User: I have a 92-residue minibinder designed against the 10 kDa chaperonin.

Target sequence: MKAVGKFIIVQDDEVVQKNELGLIITQDSDINIRYVIGKVITVGGEVKEVEAGDFVYFDKVAGSNFRFKGKKLKAIREQDVVVTMKDVNTAI

Starting design: SRMRRLLNRIYNALDQIDDPALDDNKEMIYGIMDAFRDLARRFRRAAAQGGGPEELDIIRRQLDFNADFLAEAARRIGVDITADQLRAAVNS

Predicted starting complex, target first:
């Protein structure tokens, strides 16, 4: 799978929390939690500062959720990313 | 409906692409089309039930994002559908 243009596909559900974040993200439907961490799955050809496999801190209400092969993924733009990091533990 | 006709044009164009290397990308676009239809239904329902302006704005932003994504995907496969056409179809 390859994103188009300036779009970025991220996963910010329980899989990301379980594998990399421990209990840092409790991603429920609480609208008051604005910014979240996600794992980048793929980036479009126009994306310059984010790579697949990175973790990003981004605006939760930006973009849109969709299903892909039974998984819940999210499409955002590069401009929706606030911080990029190679490992959540090193992003302090 | 206008939305169904617009989305079917994208679907039909993607269905004509007989390249297994693009199957995951087609599945991604189908997922975003499904999300767009679901968001539009949710927007109309919330508006009809007197949803608050903040709730409607969040759904509207997600619809706008999906319209932009789908218009870019359509352009890359030669389908002449704009984000404005998709946004206008939300209420139809």
């Amino acid at each position: 799978m390859k994103a188009v243009g300036k779009f970025i596909i991220v996963q910010d559900d329980e899989v990301v929390q379980k594998n990399e974040l421990g209990l840092i993200i409790t991603q429920d439907s609480d609208i008051n939690i604005r910014y979240v961490i996600g794992k980048v799955i793929t980036v479009g050809g126009e994306v310059k500062e984010v790579e697949a496999g990175d973790f990003v801190y981004f605006d939760k209400v930006a973009g849109s959720n969709f299903r892909f092969k039974g998984k819940k993924l999210k499409a955002i733009r590069e401009q929706d990313v606030v911080v990029t990091m190679k490992d959540v533990n090193t992003a302090i | 409906s206008r939305m169904r006709r617009l989305l079917n044009r994208i679907y039909n164009a993607l269905d004509q692409i007989d390249d297994p290397a693009l199957d995951d990308n087609k599945e991604m676009i189908y997922g975003i089309m499904d999300a767009f239809r679901d968001l539009a239904r949710r927007f109309r329902r919330a508006a009809a039930q007197g949803g608050g302006p903040e709730e409607l704005d969040i759904i509207r932003r997600q619809l706008d994002f999906n319209a932009d994504f789908l218009a870019e995907a359509a352009r890359r496969i030669g389908v002449d559908i704009t984000a404005d056409q998709l946004r206008a179809a939300v209420n139809s």

How does the design sit on the target?

Reply: The structures and changes in binding discussed here are all computed from modelled interfaces, with nothing measured. The binder uses its second and third helices to cover a largely hydrophobic patch of target strands and their neighbouring loops.

On helix 2, M28 rests against target M1, I9 and F66, while I32 also meets target F66. D24 and E27 lie against target F68, D24 forms a salt bridge with target K69, and N25 hydrogen-bonds to the backbone of target K2.

On helix 3, F65 and F69 sit against target F7, A75 and nearby residues, and N66 hydrogen-bonds to target S64. D68 pairs with target R77 and R76 with target E46, while E72 touches target F7.

User: What does Q62K on helix 3 do?

Reply: It is predicted to be beneficial. The glutamine only grazes target V61, G63 and S64, whereas the lysine hydrogen-bonds to the backbone of target G63. Lysine's long, flexible arm suits an exposed loop carbonyl, and that bond presumably outweighs having the positive target K74 nearby. This mutant becomes the working design.

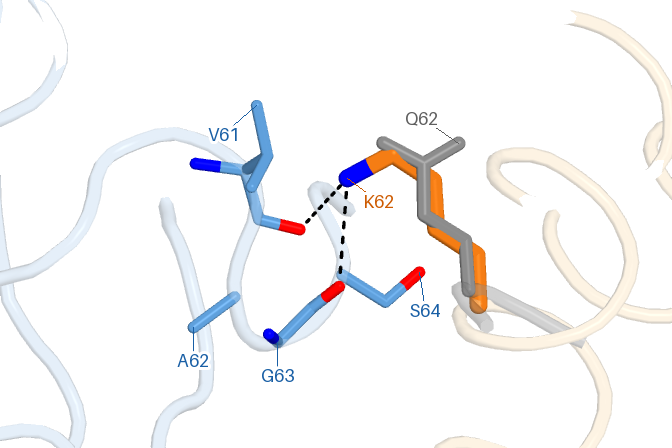
Q62K beside target V61, A62, G63 and S64, with the old side chain in gray, the new one in orange and target residues in blue. These views use one predicted model apiece and draw its polar contacts as dashes; the discussion ignores those that don't recur across predictions.

User: And N66S, a turn further along?

Reply: Predicted binding is much weaker. Serine hydrogen-bonds to target S64 just as asparagine does, so the contacts don't explain the drop. The longer amide may fit the gap better. N66 stays.

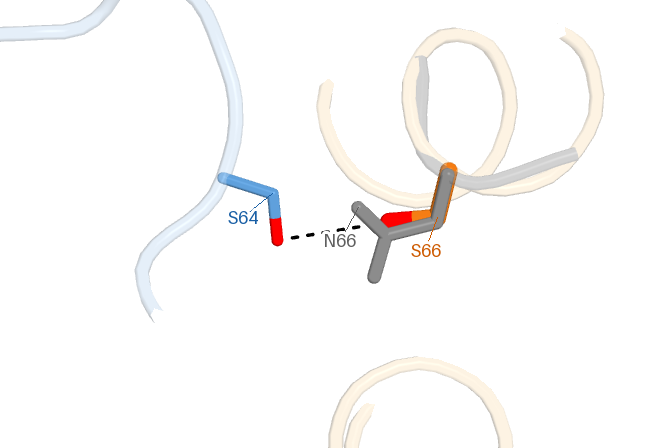
N66S next to target S64.

User: What if position 62 is aromatic, with K62F?

Reply: That is expected to reduce affinity sharply. Phenylalanine cannot donate the hydrogen bond to the target G63 backbone, and it merely brushes target V61 and G63. Binder F69 also loses touch with target V4. This loop seems to offer a polar partner but little surface for a ring, so the lysine remains.

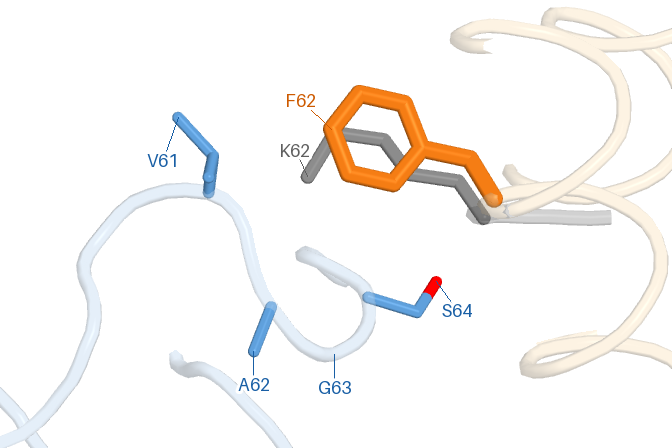
K62F beside target V61, A62, G63 and S64.

User: How about E54K with D68P, both on helix 3?

Reply: The pair is predicted to be strongly deleterious, and the mutant cannot be placed reliably on the target. E54 has no lasting target contact, while D68 forms the salt bridge with target R77. Proline removes that charge and tends to break helices, making it the likelier cause, though the swaps are not separated. Neither is kept.

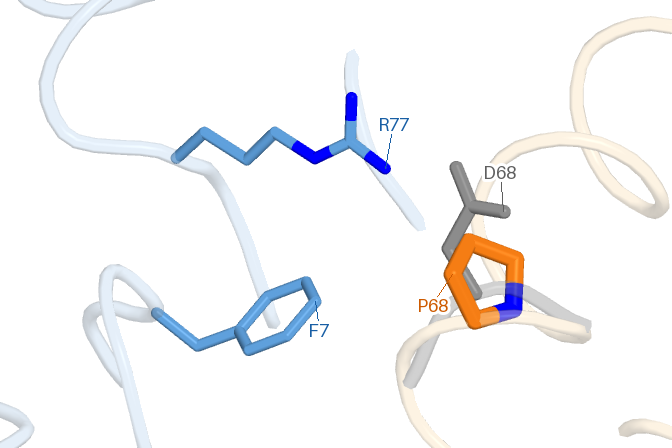
D68P with target F7 and R77.

User: What about D24V together with D68K?

Reply: Together they are predicted to diminish binding greatly, leaving no dependable bound arrangement. In the working design, D24 pairs with target K69 and D68 with target R77. Valine cannot form a salt bridge, and lysine would bring a positive charge toward the arginine. Either change could be responsible, and both aspartates stay.

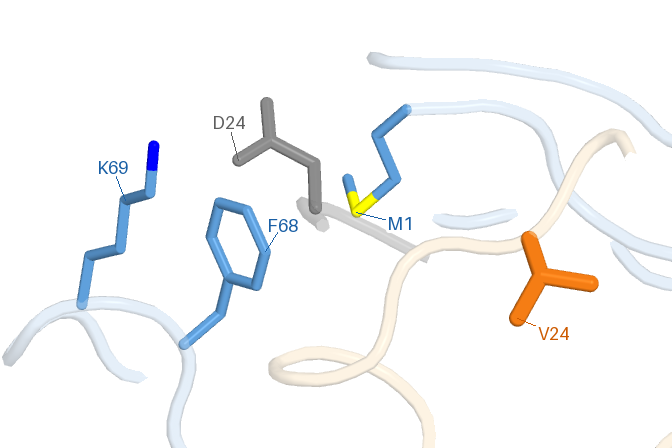
D24V near target M1, F68 and K69, with the mutant overlaid on the earlier design's pose.

User: Suppose G31R on helix 2 is combined with R76E on helix 3.

Reply: Predicted binding is far weaker. The new arginine leans on target F66, which glycine hardly reaches. E76 still touches target V4 but trades the salt bridge with target E46 for a hydrogen bond to the target G5 backbone. Binder R75 takes over pairing with target E46, and binder E72 gains contact with target G5.

However, binder K62 loses its bond to target G63. That loss, or another acid near target E46, may outweigh the gains. The working design is unchanged.

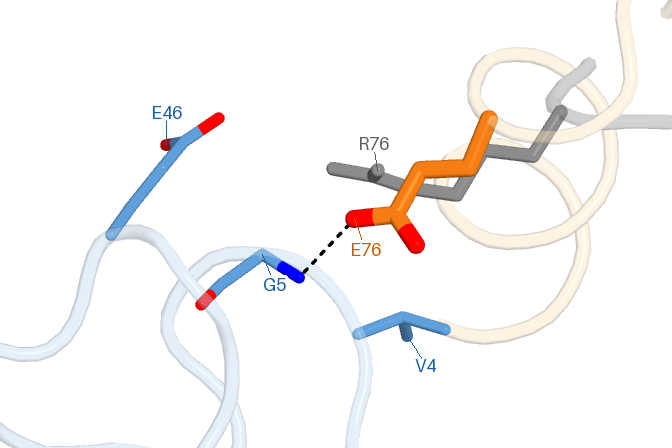
R76E with target V4, G5 and E46.

User: What comes of F69W on helix 3 plus T82D in a loop?

Reply: This mutant is predicted to be neutral. Tryptophan keeps the contacts with target F7 and A75, leaves target V4, and reaches target I9 and F66. Meanwhile, binder M28 loses target I9 and binder I32 loses target F66, so the larger ring appears to take over surface its neighbours already cover. Position 82 makes no persistent contact either way. Neither swap is carried forward.

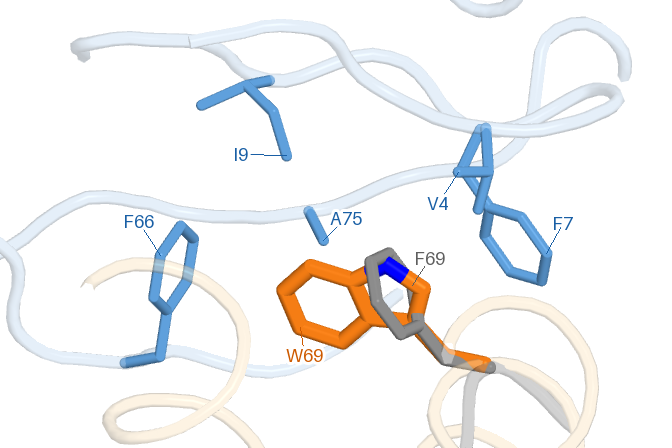
F69W among target V4, F7, I9, F66 and A75.

User: And G31S with F65L?

Reply: They are expected to reduce affinity. S31 gains contact with target F66 and a hydrogen bond to the target R67 backbone. L65 keeps target F7, A75 and I76, but gives up the phenylalanine's contacts with target G63, S64 and R77. Binder K62 also moves away from target K74. Replacing a broad ring with a smaller side chain plausibly costs more than the serine adds, although neither swap is seen alone. Both are set aside.

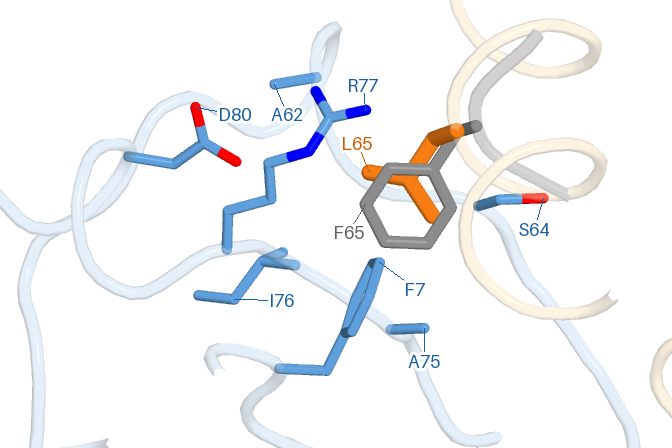
F65L among target F7, A62, S64, A75, I76, R77 and D80.

User: What happens when two glutamates turn hydrophobic, with E27F and E72L?

Reply: The combination is predicted to be highly deleterious, and where the mutant sits becomes uncertain. In the working design, E27 lies against target F68, and E72 against target V4 and F7, close to the acidic target E46. Hydrophobic replacements look reasonable for such neighbours, so these contacts don't account for the result. Both glutamates stay.

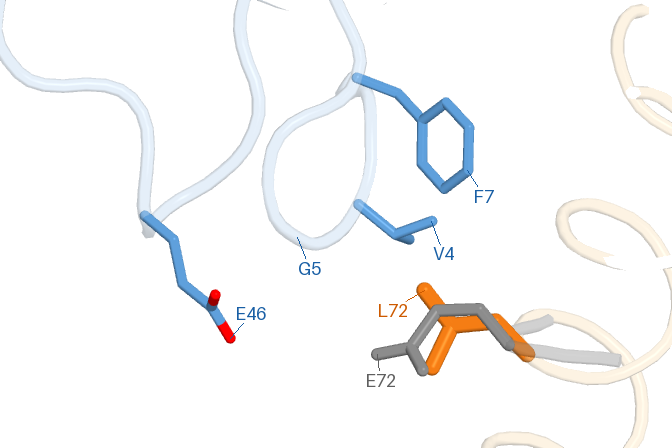
E72L near target V4, G5, F7 and E46.

User: How do M28L and I32A on helix 2 fare?

Reply: They are predicted to diminish binding severely, with no trustworthy placement on the target. In the working design, M28 spans target M1, I9, F66 and F68, and I32 adds cover over target F66. Leucine is branched and has less reach than methionine, and alanine is much smaller than isoleucine. Together they probably leave this hydrophobic patch poorly filled, so they are dropped.

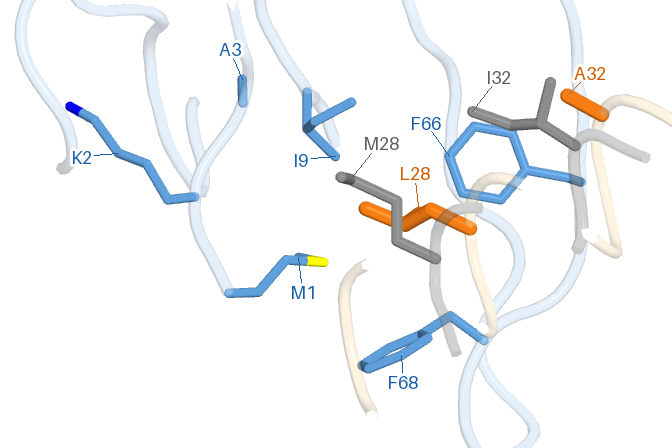
M28L and I32A with target M1, K2, A3, I9, F66 and F68.

User: What does the charge reversal E27R do by itself?

Reply: Predicted binding is weaker. Arginine keeps the contact with target F68 and adds one with target K69, while binder K62 shifts away from target K74. The added contact brings a positive side chain up against a lysine, which may suit this spot less well than an acid does. E27 is retained.

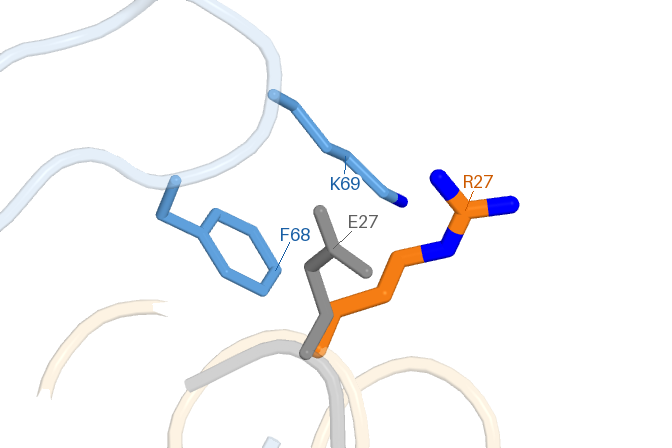
E27R beside target F68 and K69.

User: And E72M alone?

Reply: It is expected to reduce affinity considerably. Methionine touches target V4 and F7 just as glutamate does, and it removes the like-charge pairing with target E46, so the contacts give no explanation. The result does suggest that E72L could have contributed to the earlier predicted loss with E27F. E72 stays.

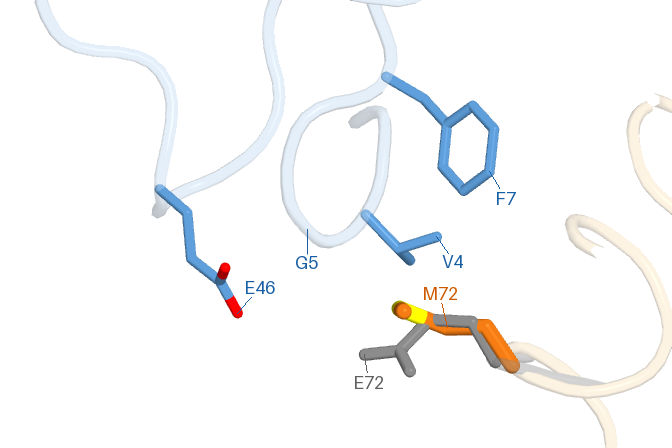
E72M near target V4, G5, F7 and E46.

User: What about D24E with E27K?

Reply: Predicted binding is much weaker, and no convincing complex emerges. D24 normally touches target M1 and F68 and pairs with target K69. Glutamate preserves the charge but lengthens the side chain, which could upset that fit. Lysine at 27, beside target F68, would add positive charge near target K69, echoing E27R. Their shares can't be separated, and neither is adopted.

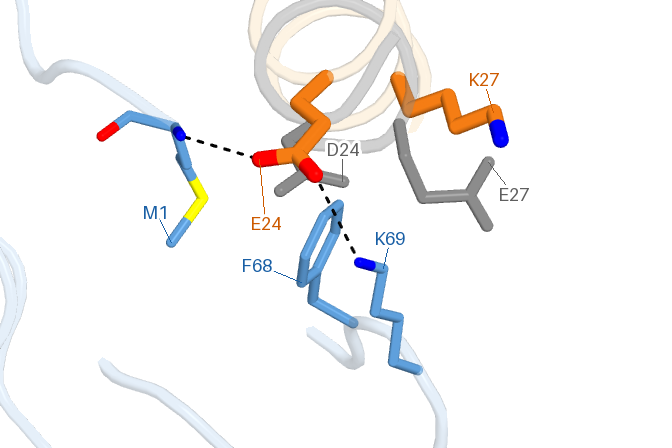
D24E and E27K with target M1, F68 and K69.

User: How does the binder respond to I32W and N66H?

Reply: The pair is predicted to be very deleterious, with the binding position left unresolved. I32 ordinarily rests on target F66, and N66 hydrogen-bonds to target S64. Both replacements introduce rigid rings, which might crowd the interface or misalign that bond. The working design keeps I32 and N66.

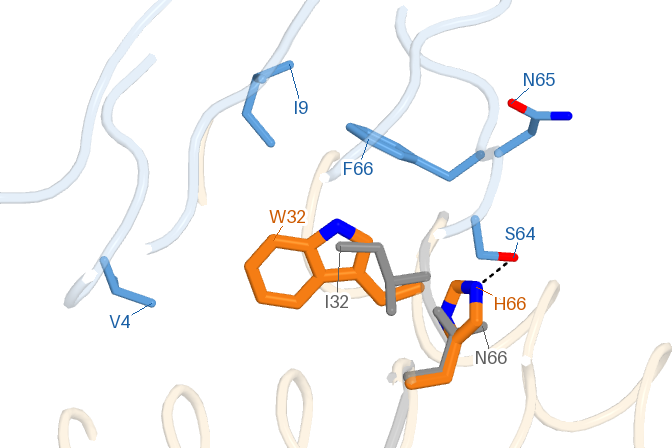
I32W and N66H with target V4, I9, S64, N65 and F66.

User: What if E27F is paired with R61H on helix 3?

Reply: That is predicted to diminish binding. F27 lies against target F68 and K69, where glutamate meets only target F68. Histidine at 61 has no stable target contact, removing the arginine's approach to the like-charged target R34. Both changes look harmless, so the cause is unclear, though losing an acid near target K69 would fit the other swaps at 27. Neither is kept.

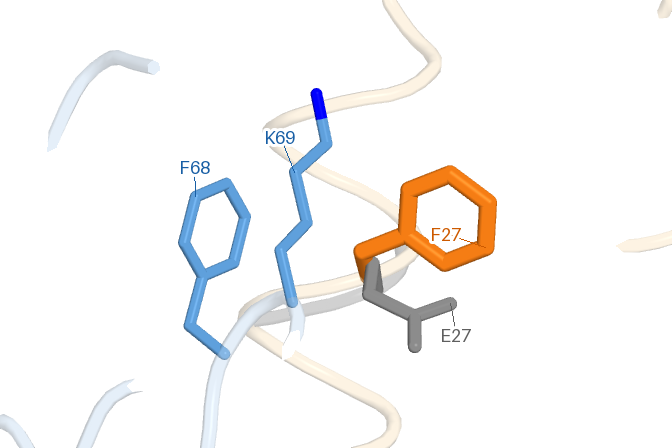
E27F beside target F68 and K69.

User: What do I58L and A73N on helix 3 do?

Reply: They are expected to enhance affinity. Position 58 has no regular target contact before or after, and N73 only skims target V4, which alanine does not reach. The clearer change is at binder F69, which leaves target V4 and gains target I9 and F66 while keeping target F7 and A75. The swaps may act indirectly by settling that ring into the hydrophobic patch, though neither can be credited alone. Both enter the working design.

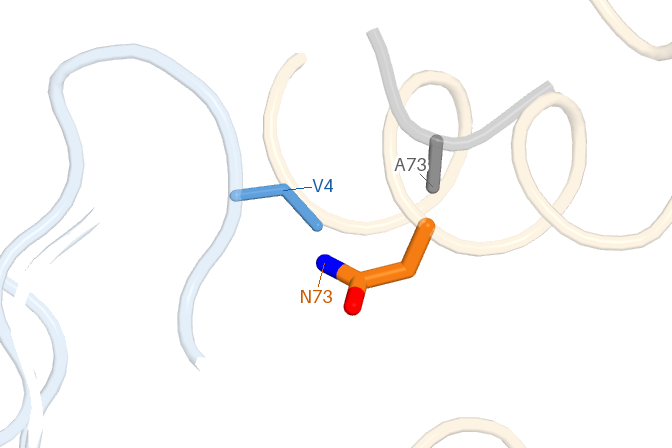
A73N next to target V4.

User: And D24M with N66R?

Reply: They are expected to reduce affinity greatly, and the model finds no reliable way to seat the mutant. Methionine cannot reproduce the salt bridge from D24 to target K69, and arginine is much longer than the asparagine that bonds to target S64. Either could matter, so both are left out.

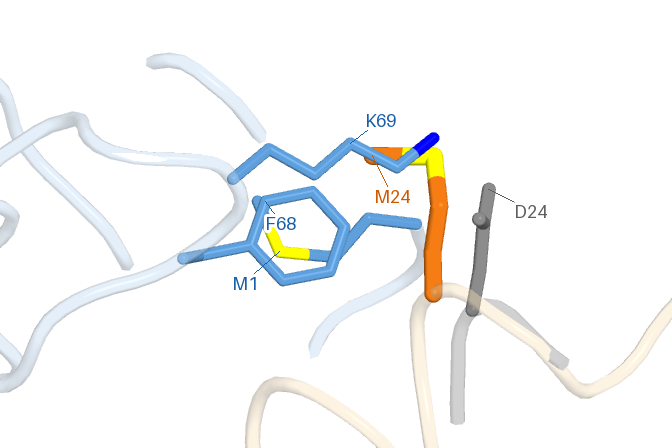
D24M near target M1, F68 and K69, with the mutant superimposed on the earlier design's pose.

User: How about A35G on helix 2 with F69Y?

Reply: Predicted binding is far weaker, and the docked position is in doubt. In the working design, A35 touches target F66, while F69 nestles among target F7, I9, F66 and A75. Glycine removes a methyl group and can loosen a helix, and tyrosine would bring a hydroxyl into nonpolar surroundings. Both are plausible causes, and neither swap is retained.

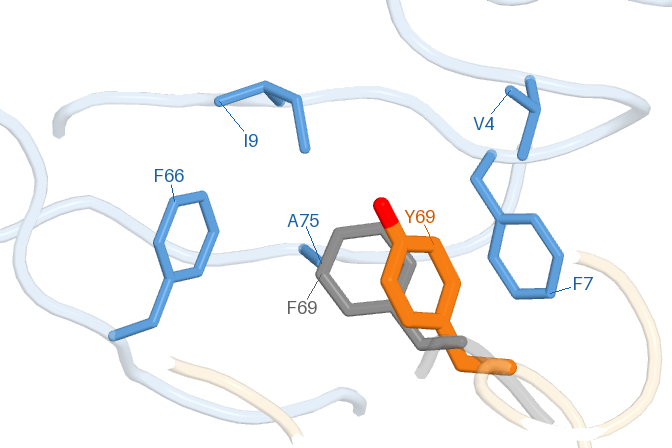
F69Y among target V4, F7, I9, F66 and A75.

User: What about two serines, A35S and R76S?

Reply: They are predicted to boost binding. S35 exchanges alanine's contact with target F66 for a hydrogen bond to the target N65 backbone, a good match for a small hydroxyl beside a strand. R76 by now only rests against target V4, without its salt bridge to target E46, so shortening it to a serine that scarcely reaches target V4 probably costs little. The new bond is a likely contributor, although the swaps are not isolated. Both join the working design.

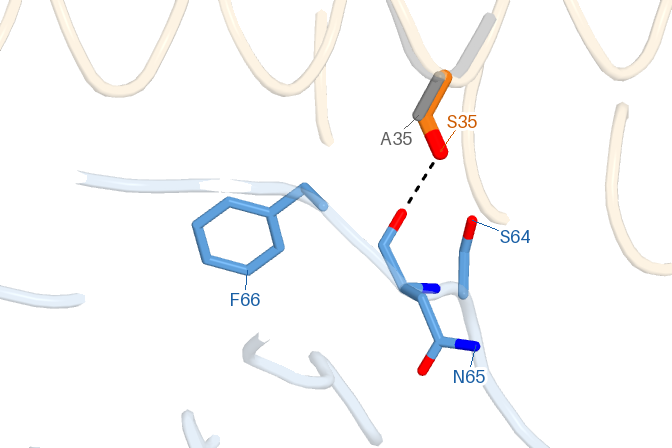
A35S beside target S64, N65 and F66.

User: Which design comes out best overall?

Reply: The one carrying A35S, I58L, Q62K, A73N and R76S. Its predicted binding is far stronger than the starting design's, and its interface is modelled with confidence.

Final design: SRMRRLLNRIYNALDQIDDPALDDNKEMIYGIMDSFRDLARRFRRAAAQGGGPEELDLIRRKLDFNADFLAENARSIGVDITADQLRAAVNS

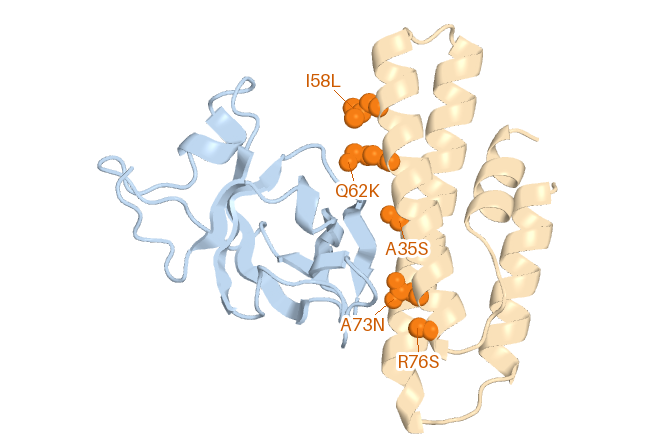
The whole final complex, with the target in pale blue, the binder in pale orange and side chains that differ from the start as orange spheres.

User: So what does this target want from a binder?

Reply: The predictions favor a well-filled hydrophobic centre. Binder F65 supplies a broad ring against target F7, A75 and I76, and binder F69 covers target F7, I9, F66 and A75, where tryptophan appears tolerated but brings no predicted gain. From helix 2, the flexible M28 and branched I32 complete the cover over target F66.

Around that centre, they favor polar side chains of the appropriate reach. Binder K62 bonds to the backbone of target V61 and G63, S35 to the backbone of target N65, and N66 to target S64. Binder D24 and D68 meet the positive target K69 and R77. Glutamate is also preferred at binder positions 27 and 72, the latter for reasons the contacts don't reveal. L58, N73 and S76 accompany predicted gains with little or no direct contact.

The clearest things to avoid, each predicted to be deleterious alone, are phenylalanine at binder position 62, serine at 66, arginine at 27 and methionine at 72. Combined swaps also argue against shrinking the hydrophobic side chains, removing the salt-bridging aspartates, or putting proline or glycine into the contact helices.